A tryptophan stands at the surface of thioredoxin, just ahead of the Cys-Gly-Pro-Cys motif with which this protein reduces disulfides. The target here is a thioredoxin from Gammaproteobacteria, and the binder is a nanobody modelled against the region around that tryptophan. Every structure and outcome that follows comes from computation, and no binding has been measured.

Target sequence: MTHVTRSDIPVLVDFWAPWCGPCQTMAPAFVQAASMLEPRVRLAKVNTEDEQQLAAQFGIRSIPTLVLFKNGREVARQSGAMGASEIVRWALSRA

Starting nanobody: QVQLQESGGGLVQPGGSLRLSCAASGSSISIYVVGWYRQAPGKQREQVATIGSRGMTFYADSVKGRFTISRDNAKNTVYLQMNSLKPEDTAVYYCNASLYVHGRQVSTSWGQGTQVTVSS

The predicted pose of the binder on its target:
């Protein structure tokens, strides 16, 4: 929350849970995307089982969901798993 | 340990609907992560839809917008509403209840399965 609202660079957030198979298979792709996007975009992960209030605040009702924030505002979201290059292209096209 | 009984399968025409039920006994379903899985002949079992103990959901891309998972803790039952059914949805559907502690699956139970056949 605070990092999203106070960041001068875009923040890409991955909402996930341990019981979500595609969330688990996307995790390495998200890490790879992080190495390709920094320092232009900050990446963060939110475990929705641990952060139920935060997920509810952003209206996350299904997972996996990626949300891109810019200047503290949501500018895009994408439900479903993506590969690393898809994540990078999607994030840069919207950043 | 929780025991699970699926019901609601059957033969249906393409475009039709079915509602699957997963009734739990022996323990309250409320603490479990409950999922529907399906297996067609010659294929690996796939995760179709899952609902967390607090209501977060997952849907496979192939069923998004057509299937809805829900839980009714008062009836100790989880449902899968299946709309706009396609021949590709033909499979045995299994209910699974799993308990997670610190992100680890520490117990799991399966139902016996219910056949869904979508055929013209």
């Amino acid at each position: 929350m605070t990092h999203v609202t106070r960041s001068d660079i875009p923040v890409l957030v991955d909402f996930w849970a341990p019981w979500c198979g595609p969330c688990q298979t996307m995790a390495p792709a998200f890490v790879q995307a992080a190495s390709m996007l920094e320092p232009r975009v900050r990446l963060a992960k939110v475990n929705t089982e641990d952060e139920q209030q935060l997920a509810a605040q952003f209206g996350i009702r299904s997972i996996p969901t990626l949300v891109l924030f810019k200047n503290g505002r949501e500018v895009a979201r994408q439900s479903g798993a993506m590969g690393a290059s898809e994540i990078v292209r999607w994030a840069l096209s919207r950043a | 340990q929780v025991q699970l009984q699926e019901s609601g399968g059957g033969l249906v025409q393409p475009g039709g609907s079915l509602r699957l039920s997963c009734a739990a006994s022996g323990s309250s379903i409320s603490i479990y992560v409950v999922g529907w899985y399906r297996q067609a002949p010659g294929k690996q079992r796939e995760q179709v839809a899952t609902i967390g103990s607090r209501g977060m959901t997952f849907y496979a891309d192939s069923v998004k917008g057509r299937f809805t998972i829900s839980r009714d803790n008062a009836k100790n039952t989880v449902y899968l509403q299946m709309n706009s059914l396609k021949p590709e949805d033909t499979a045995v559907y299994y209910c699974n209840a799993s308990l997670y502690v610190h992100g680890r699956q520490v117990s799991t139970s399966w139902g016996q399965g219910t056949q869904v056949t979508v055929s013209s």

Residues are numbered sequentially along each chain, without an antibody numbering scheme. In the starting model the tryptophan, Trp19, meets the binder's Val33 in CDR1, Thr50 and Met56 in CDR2, and Tyr100 in CDR3. The binder's framework residue Gln47 hydrogen-bonds to the backbone of target Trp19 and Gly21, while CDR2 runs alongside the target loop from Ile60 to Pro64. Each step alters the best design so far and is compared with it.

The first step is T57D. The binder's Thr57 pairs backbone to backbone with target Arg61 and Ile63 and makes a further hydrogen bond to the Arg61 backbone. The change is computed to be strongly unfavorable, and the starting design stays. No reliable binding arrangement emerges. Aspartate is poorly suited to an extended backbone and costly to shield from water, and either property could undermine the pairing.

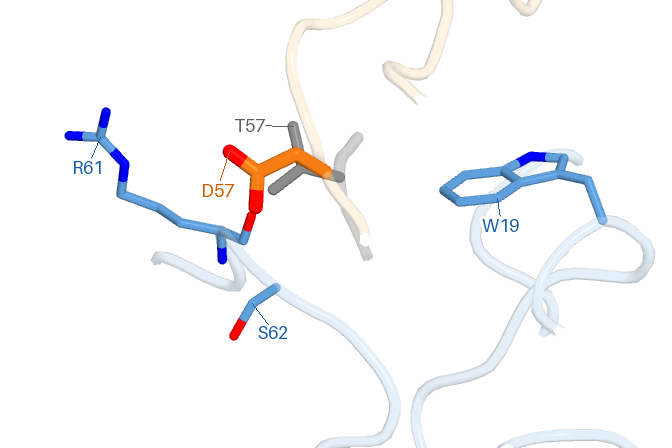
T57D beside target Trp19, Arg61 and Ser62, with the old side chain in gray, the new one in orange and target residues in blue. Here and below, any dashes link polar atoms that lie close in one sampled model; the text counts only contacts that most of the models share.

Next come G52K and F58L, both in CDR2. Gly52 only grazes target Trp19, whereas Phe58 rests against target Cys20 and Pro22. The variant scores far below the starting design and is set aside. Its position on the target is uncertain. Lysine may find no room where glycine sat, and leucine may cover the cysteine and proline less well, but the two effects cannot be separated.

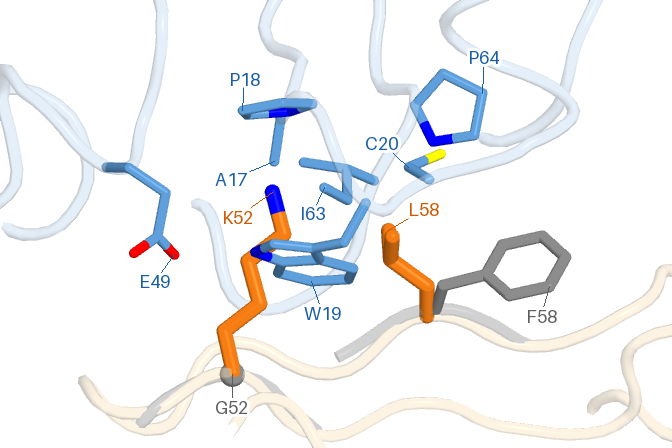
G52K and F58L, laid onto the earlier design's pose, near target Trp19, Cys20, Glu49 and Ile63.

The third step combines M56I with T108E. Met56 reaches among target Trp19, Thr48 and the stretch from Ile60 to Ile63, while Thr108 in CDR3 has no lasting contact. Predicted binding is essentially unchanged, and neither change is kept. Ile56 retains target Thr48, Ser62 and Ile63, and Glu108 stays clear of the interface. A shorter hydrophobic side chain apparently serves at position 56, even with less reach.

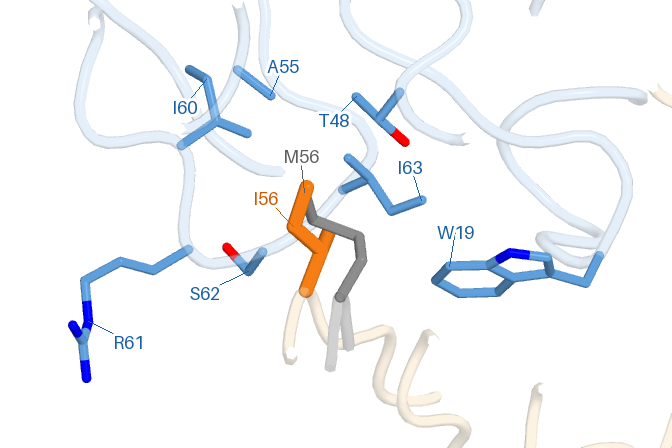
M56I among target Trp19, Thr48, Ile60, Arg61, Ser62 and Ile63.

Step four makes Y100W and G103R in CDR3. Tyr100 lies against target Trp19, and Gly103 brushes target Pro18. The pair is predicted to strengthen binding, and this variant becomes the best design so far. Trp100 spans both Pro18 and Trp19, and Arg103 leans on Pro18. Aromatic rings and the aliphatic stem of arginine both suit a proline's nonpolar face, so fuller coverage is a likely reason, although neither change can be credited alone.

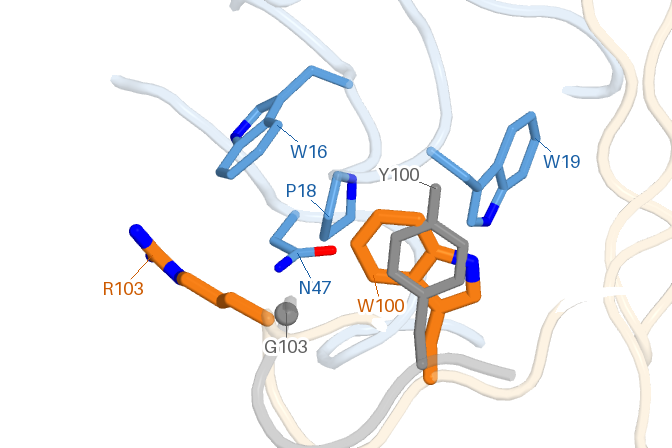
Y100W and G103R beside target Trp16, Pro18, Trp19 and Asn47.

R54Y follows, in CDR2. In the current model Arg54 lies along target Gln52 and hydrogen-bonds to it. The predicted effect is neutral, so arginine remains. Tyr54 keeps the contact but not the hydrogen bond, which suggests that this bond contributes little.

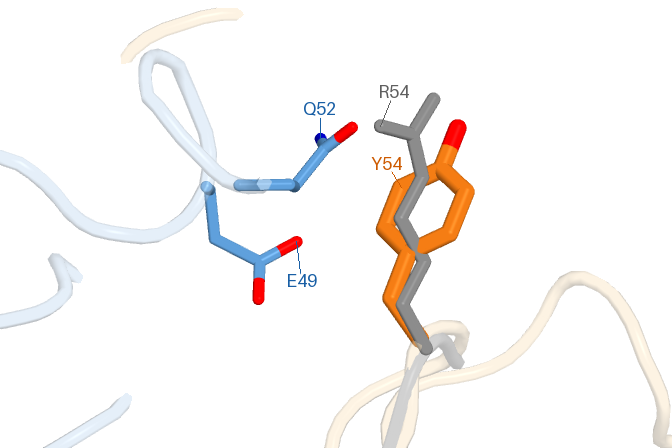
R54Y near target Glu49 and Gln52.

The sixth step introduces M56N and F58H. Met56 sits between target Trp19 and the loop carrying Ile63, and Phe58 covers target Cys20 and Pro22. Together the changes are expected to reduce affinity sharply, and both are dropped. The complex can no longer be modelled with confidence. Each puts polar atoms against a largely nonpolar surface, where they would probably give up water without finding new partners.

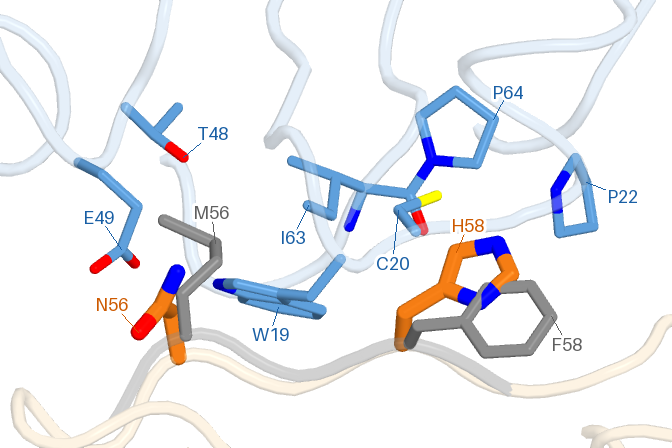
M56N and F58H, laid onto the earlier design's pose, near target Trp19, Cys20, Pro22, Thr48 and Ile63.

Step seven is T57I, at the threonine whose backbone pairs with target Arg61 and Ile63. This change is computed to be favorable and is carried forward. Ile57 preserves the pairing and gives up the extra hydrogen bond to Arg61, so no new contact explains the gain. Isoleucine, branched at the beta carbon like threonine, favors an extended backbone and may help hold the segment in register.

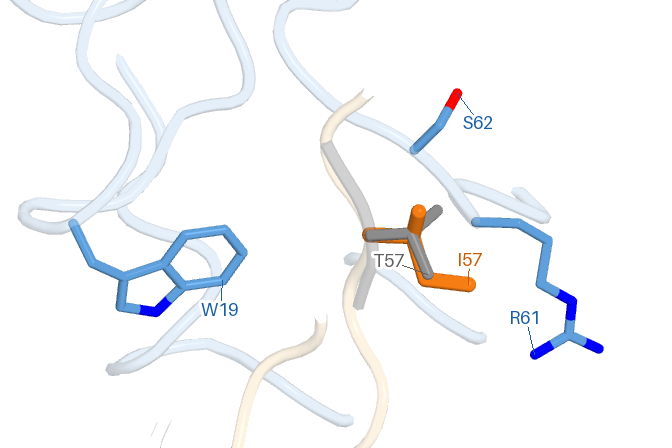
T57I beside target Trp19, Arg61 and Ser62.

G55D and I57W are then made together. Gly55 is at the fringe of target Arg61, and Ile57 meets the target through its backbone. The predicted effect is strongly negative, and the design keeps Gly55 and Ile57. Asp55 remains marginal to Arg61 despite their opposite charges. Trp57 holds the pairing and adds contact with Arg61 and Ser62, but the binder's Phe58 loses touch with target Ile63, and its Arg103 with target Pro18. Added bulk, or the loss of a flexible glycine, may shift the nanobody on the site.

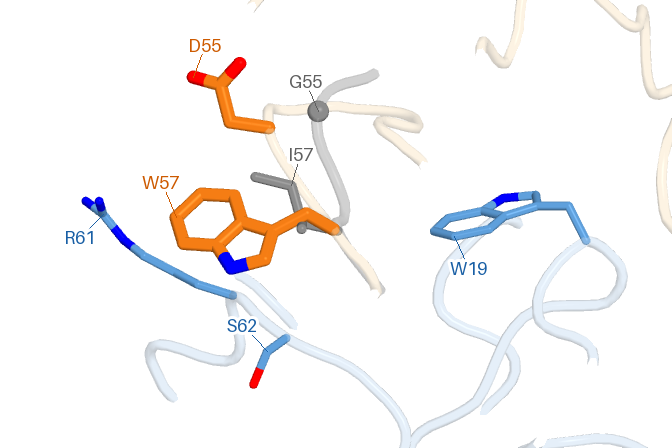
G55D and I57W beside target Trp19, Arg61 and Ser62.

The ninth step, V33I with T50K, alters two binder residues that flank target Trp19. The result scores below the best design so far and is not retained. Both new side chains touch the tryptophan, and Lys50 hydrogen-bonds to its backbone. However, the binder's Gln47 loses its bonds to target Trp19 and Gly21, and Phe58 leaves target Cys20. The larger residues seem to gain a local interaction by displacing established ones.

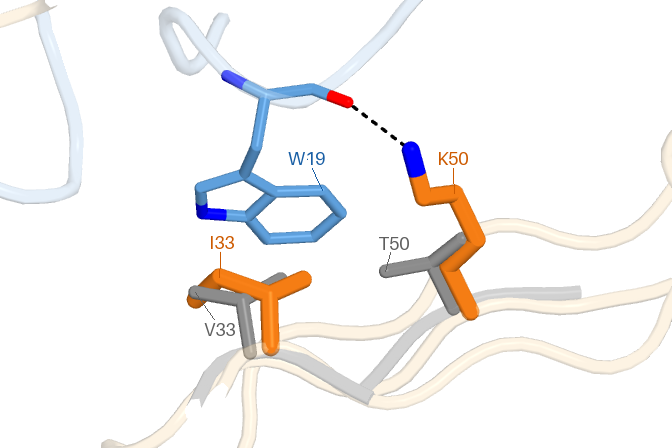
V33I and T50K around target Trp19.

Step ten pairs V33F with M56Q. Val33 contacts target Trp19, as does Met56, which also extends to target Thr48 and Ile63. This combination is predicted to weaken binding greatly and is discarded. No dependable placement is found. Phenylalanine may crowd the tryptophan, while glutamine, though close to methionine in length, brings an amide into hydrophobic surroundings.

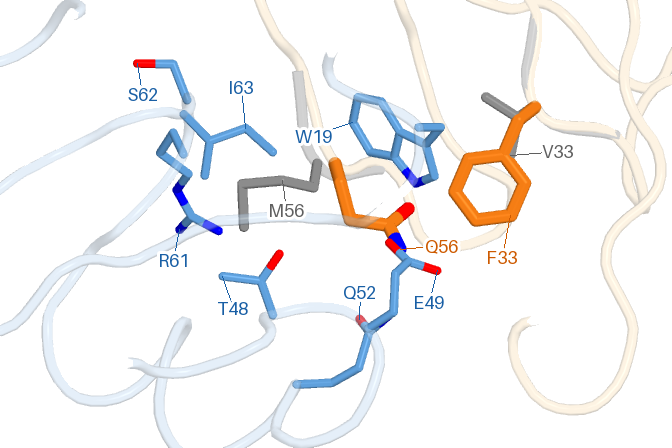
V33F and M56Q, laid onto the earlier design's pose, near target Trp19, Thr48, Ser62 and Ile63.

Step eleven repeats R54Y, now with Ile57 present and with Arg54 touching target Gln52 without a hydrogen bond. The variant scores level with the best design so far, which is left as it is. Tyrosine again takes over the contact, suggesting that this part of the site does not require a positive charge.

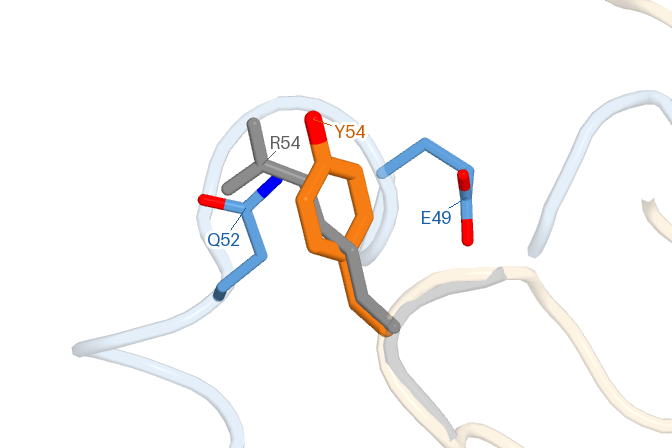
R54Y alongside target Glu49 and Gln52.

The twelfth step makes V33A and S53P. Val33 borders target Trp19, and Ser53 in CDR2 has no consistent partner. The changes are expected to enhance affinity, and both pass into the best design so far. Ala33 still reaches Trp19, and Pro53 gains a contact with target Glu49. Alanine may let the tryptophan settle more comfortably, and proline may stiffen the loop, but their separate contributions are unknown.

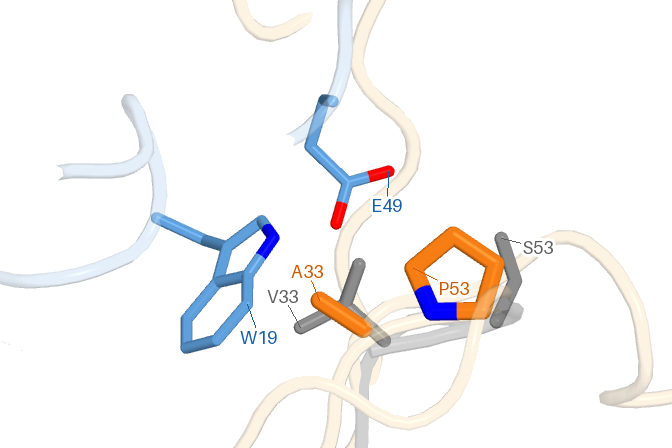
V33A and S53P with target Trp19 and Glu49.

R54E and F58L come next. Arg54 adjoins target Gln52, and Phe58 now covers target Pro64 as well as Cys20 and Pro22. The predicted effect is negative, so the variant is passed over. Glu54 keeps the Gln52 contact, while Leu58 holds Cys20 and Pro22 but falls short of Pro64. Reduced coverage is a plausible cause, though an acid in the neighborhood of target Glu49 could also contribute.

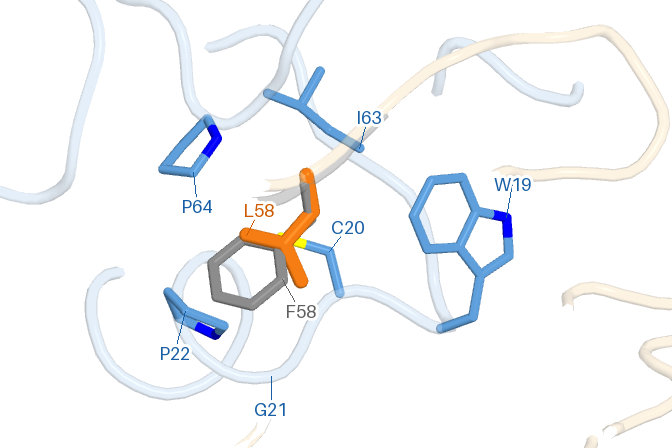
F58L near target Trp19, Cys20, Pro22, Ile63 and Pro64.

Step fourteen combines the reversion I57T with H102R. Ile57 pairs with the backbone of target Arg61 and Ile63, and His102 in CDR3 skims target Pro18. Computed binding is about the same, and Ile57 and His102 stay. Thr57 regains its extra hydrogen bond to Arg61, and Arg102 forms no stable contact. Isoleucine's earlier advantage may therefore depend on context, or be masked here by the second change.

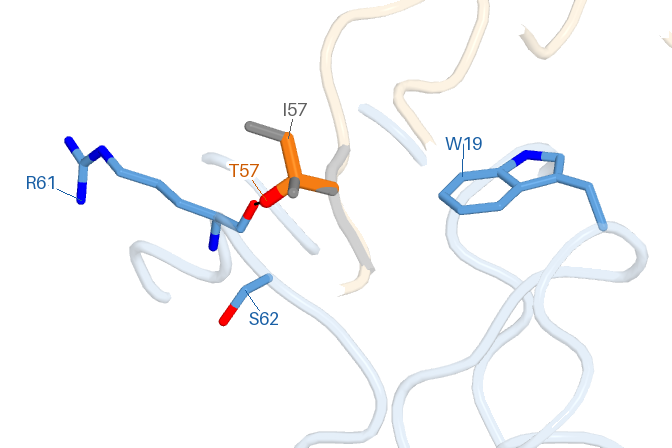
I57T beside target Trp19, Arg61 and Ser62.

The fifteenth step is A33W with G52E. Ala33 touches target Trp19, and Gly52 lies just within reach of both Trp19 and target Glu49. The pair is computed to be highly unfavorable and is not adopted. The model yields no trustworthy complex. Both changes add bulk where the tryptophan approaches the binder closely, and glutamate may also repel Glu49.

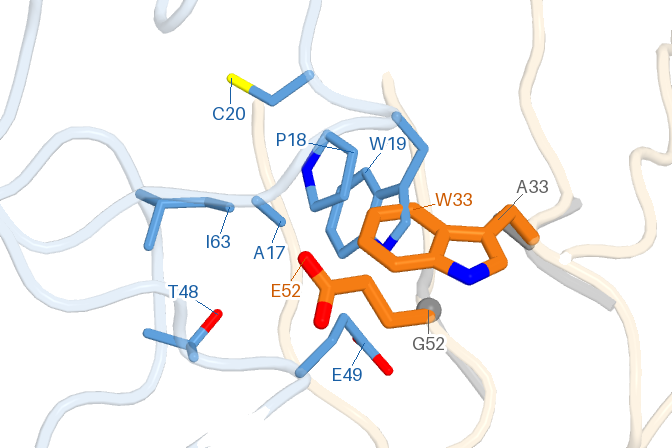
A33W and G52E, laid onto the earlier design's pose, near target Pro18, Trp19, Thr48 and Glu49.

In step sixteen, R54Q accompanies F58D. Arg54 contacts target Gln52, and Phe58 lies over target Cys20, Pro22 and Pro64. The changes are predicted to weaken binding and are left behind. Gln54 adds a contact with target Glu49, but Asp58 misses Pro64. The binder's Gln47 also loses its hydrogen bonds, and Met56 parts from target Ser62. A small charged group on this nonpolar patch seems the likelier cause, since position 54 has already accepted a very different side chain.

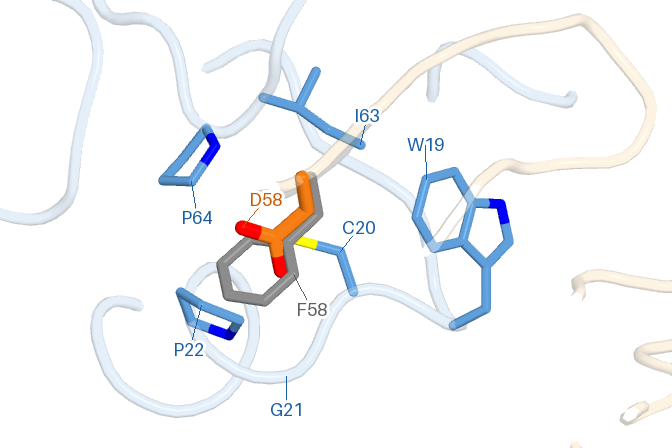
F58D near target Trp19, Cys20, Pro22, Ile63 and Pro64.

Step seventeen makes P53D and G55P. Pro53 rests on target Glu49, and Gly55 is in slight contact with target Arg61. This variant scores far below the best design so far, which stands. Asp53 brings its negative charge close to that of Glu49, and Pro55 gains nothing at Arg61. Repulsion is a likely factor, and proline may also forbid a backbone shape that glycine allows.

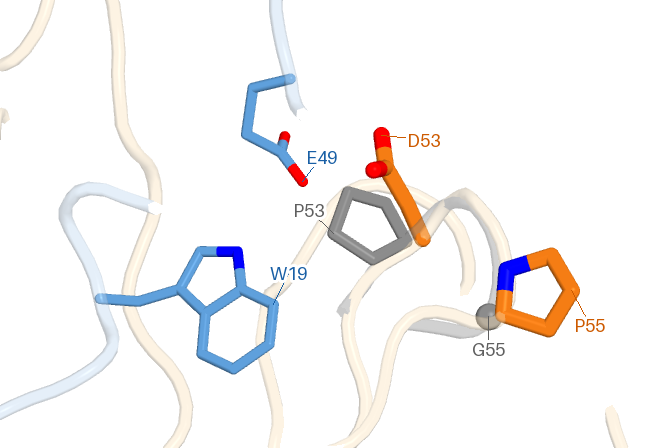
P53D and G55P with target Trp19 and Glu49.

T50I and F58I follow. Thr50 abuts target Trp19, and Phe58 spans target Cys20, Pro22 and Pro64. A large reduction in affinity is expected, and neither change is kept. Ile50 still meets Trp19, while Ile58 keeps Cys20 and Pro22 but trades Pro64 for Trp19. The binder's Arg54 picks up target Glu49, yet Gln47 loses its hydrogen bonds and Met56 loses target Ser62. Hydrophobicity alone appears insufficient when the shapes differ.

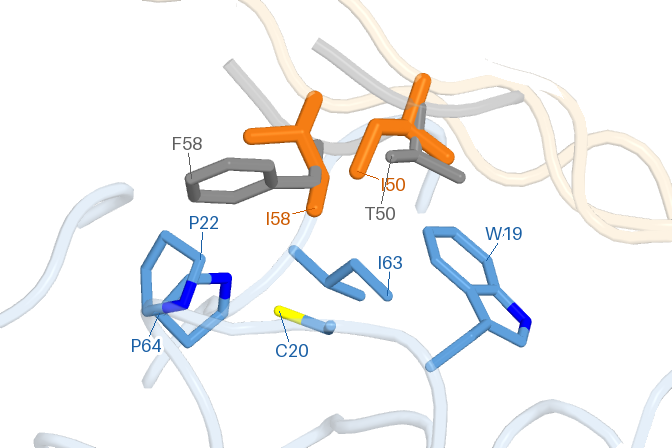
T50I and F58I among target Trp19, Cys20, Pro22, Ile63 and Pro64.

Step nineteen introduces G52Y and F58Y. Gly52 sits at the edge of target Trp19 and Glu49, and Phe58 faces target Cys20 and the two prolines. The predicted effect is strongly negative, and the variant is rejected. Its docking is too uncertain to assign contacts. A ring in place of glycine probably crowds the tryptophan, so the result says little about the added hydroxyl at position 58.

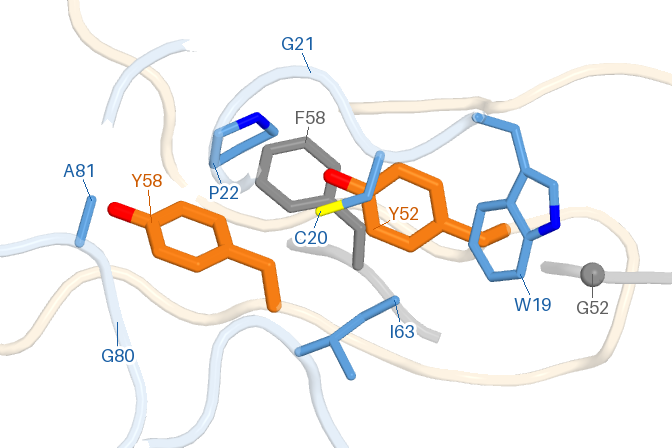
G52Y and F58Y, laid onto the earlier design's pose, near target Trp19, Cys20, Pro22, Ile63 and Gly80.

The best design overall is the one from step twelve, carrying V33A, S53P, T57I, Y100W and G103R. It scores far above the starting nanobody in predicted binding, and its interface is modelled with confidence. In this model the binder's Arg103 lies against target Trp16.

Final nanobody: QVQLQESGGGLVQPGGSLRLSCAASGSSISIYAVGWYRQAPGKQREQVATIGPRGMIFYADSVKGRFTISRDNAKNTVYLQMNSLKPEDTAVYYCNASLWVHRRQVSTSWGQGTQVTVSS

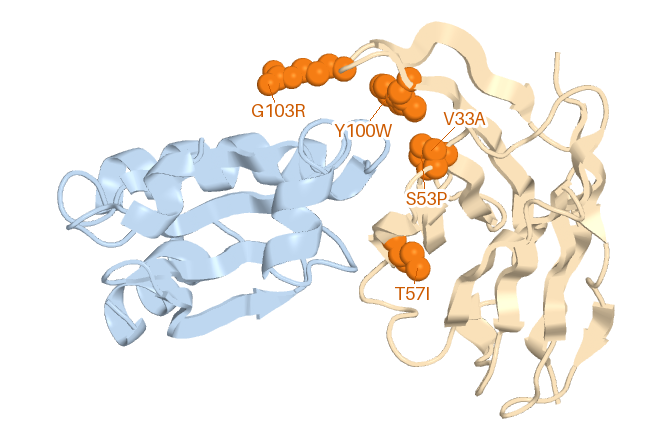
The whole final complex, with the target in pale blue, the binder in pale orange and the side chains that differ from the start as orange spheres.

The predictions favor a binder that surrounds target Trp19 while leaving it room. That means small residues nearby, with alanine at binder position 33, threonine at 50 and glycine at 52, and broader coverage of target Pro18, Trp19 and Trp16 from Trp100 and Arg103. They also favor preserving the hydrogen bonds from the binder's Gln47 to the backbone of target Trp19 and Gly21.

Along CDR2, the favored pattern is a hydrophobic residue at 56, methionine or isoleucine, then isoleucine or threonine at 57 to pair with the backbone of target Arg61 and Ile63, then phenylalanine at 58 over target Cys20, Pro22 and Pro64. Proline at 53 and glycine at 55 complete the loop, while position 54 accepts arginine or tyrosine. The predictions argue against aspartate at 57, bulk at 33, 50 or 52, polar or smaller residues at 58, amides at 56, and negative charge next to target Glu49. Of these warnings, only the first rests on a change made alone, and the rest are inferred from pairs.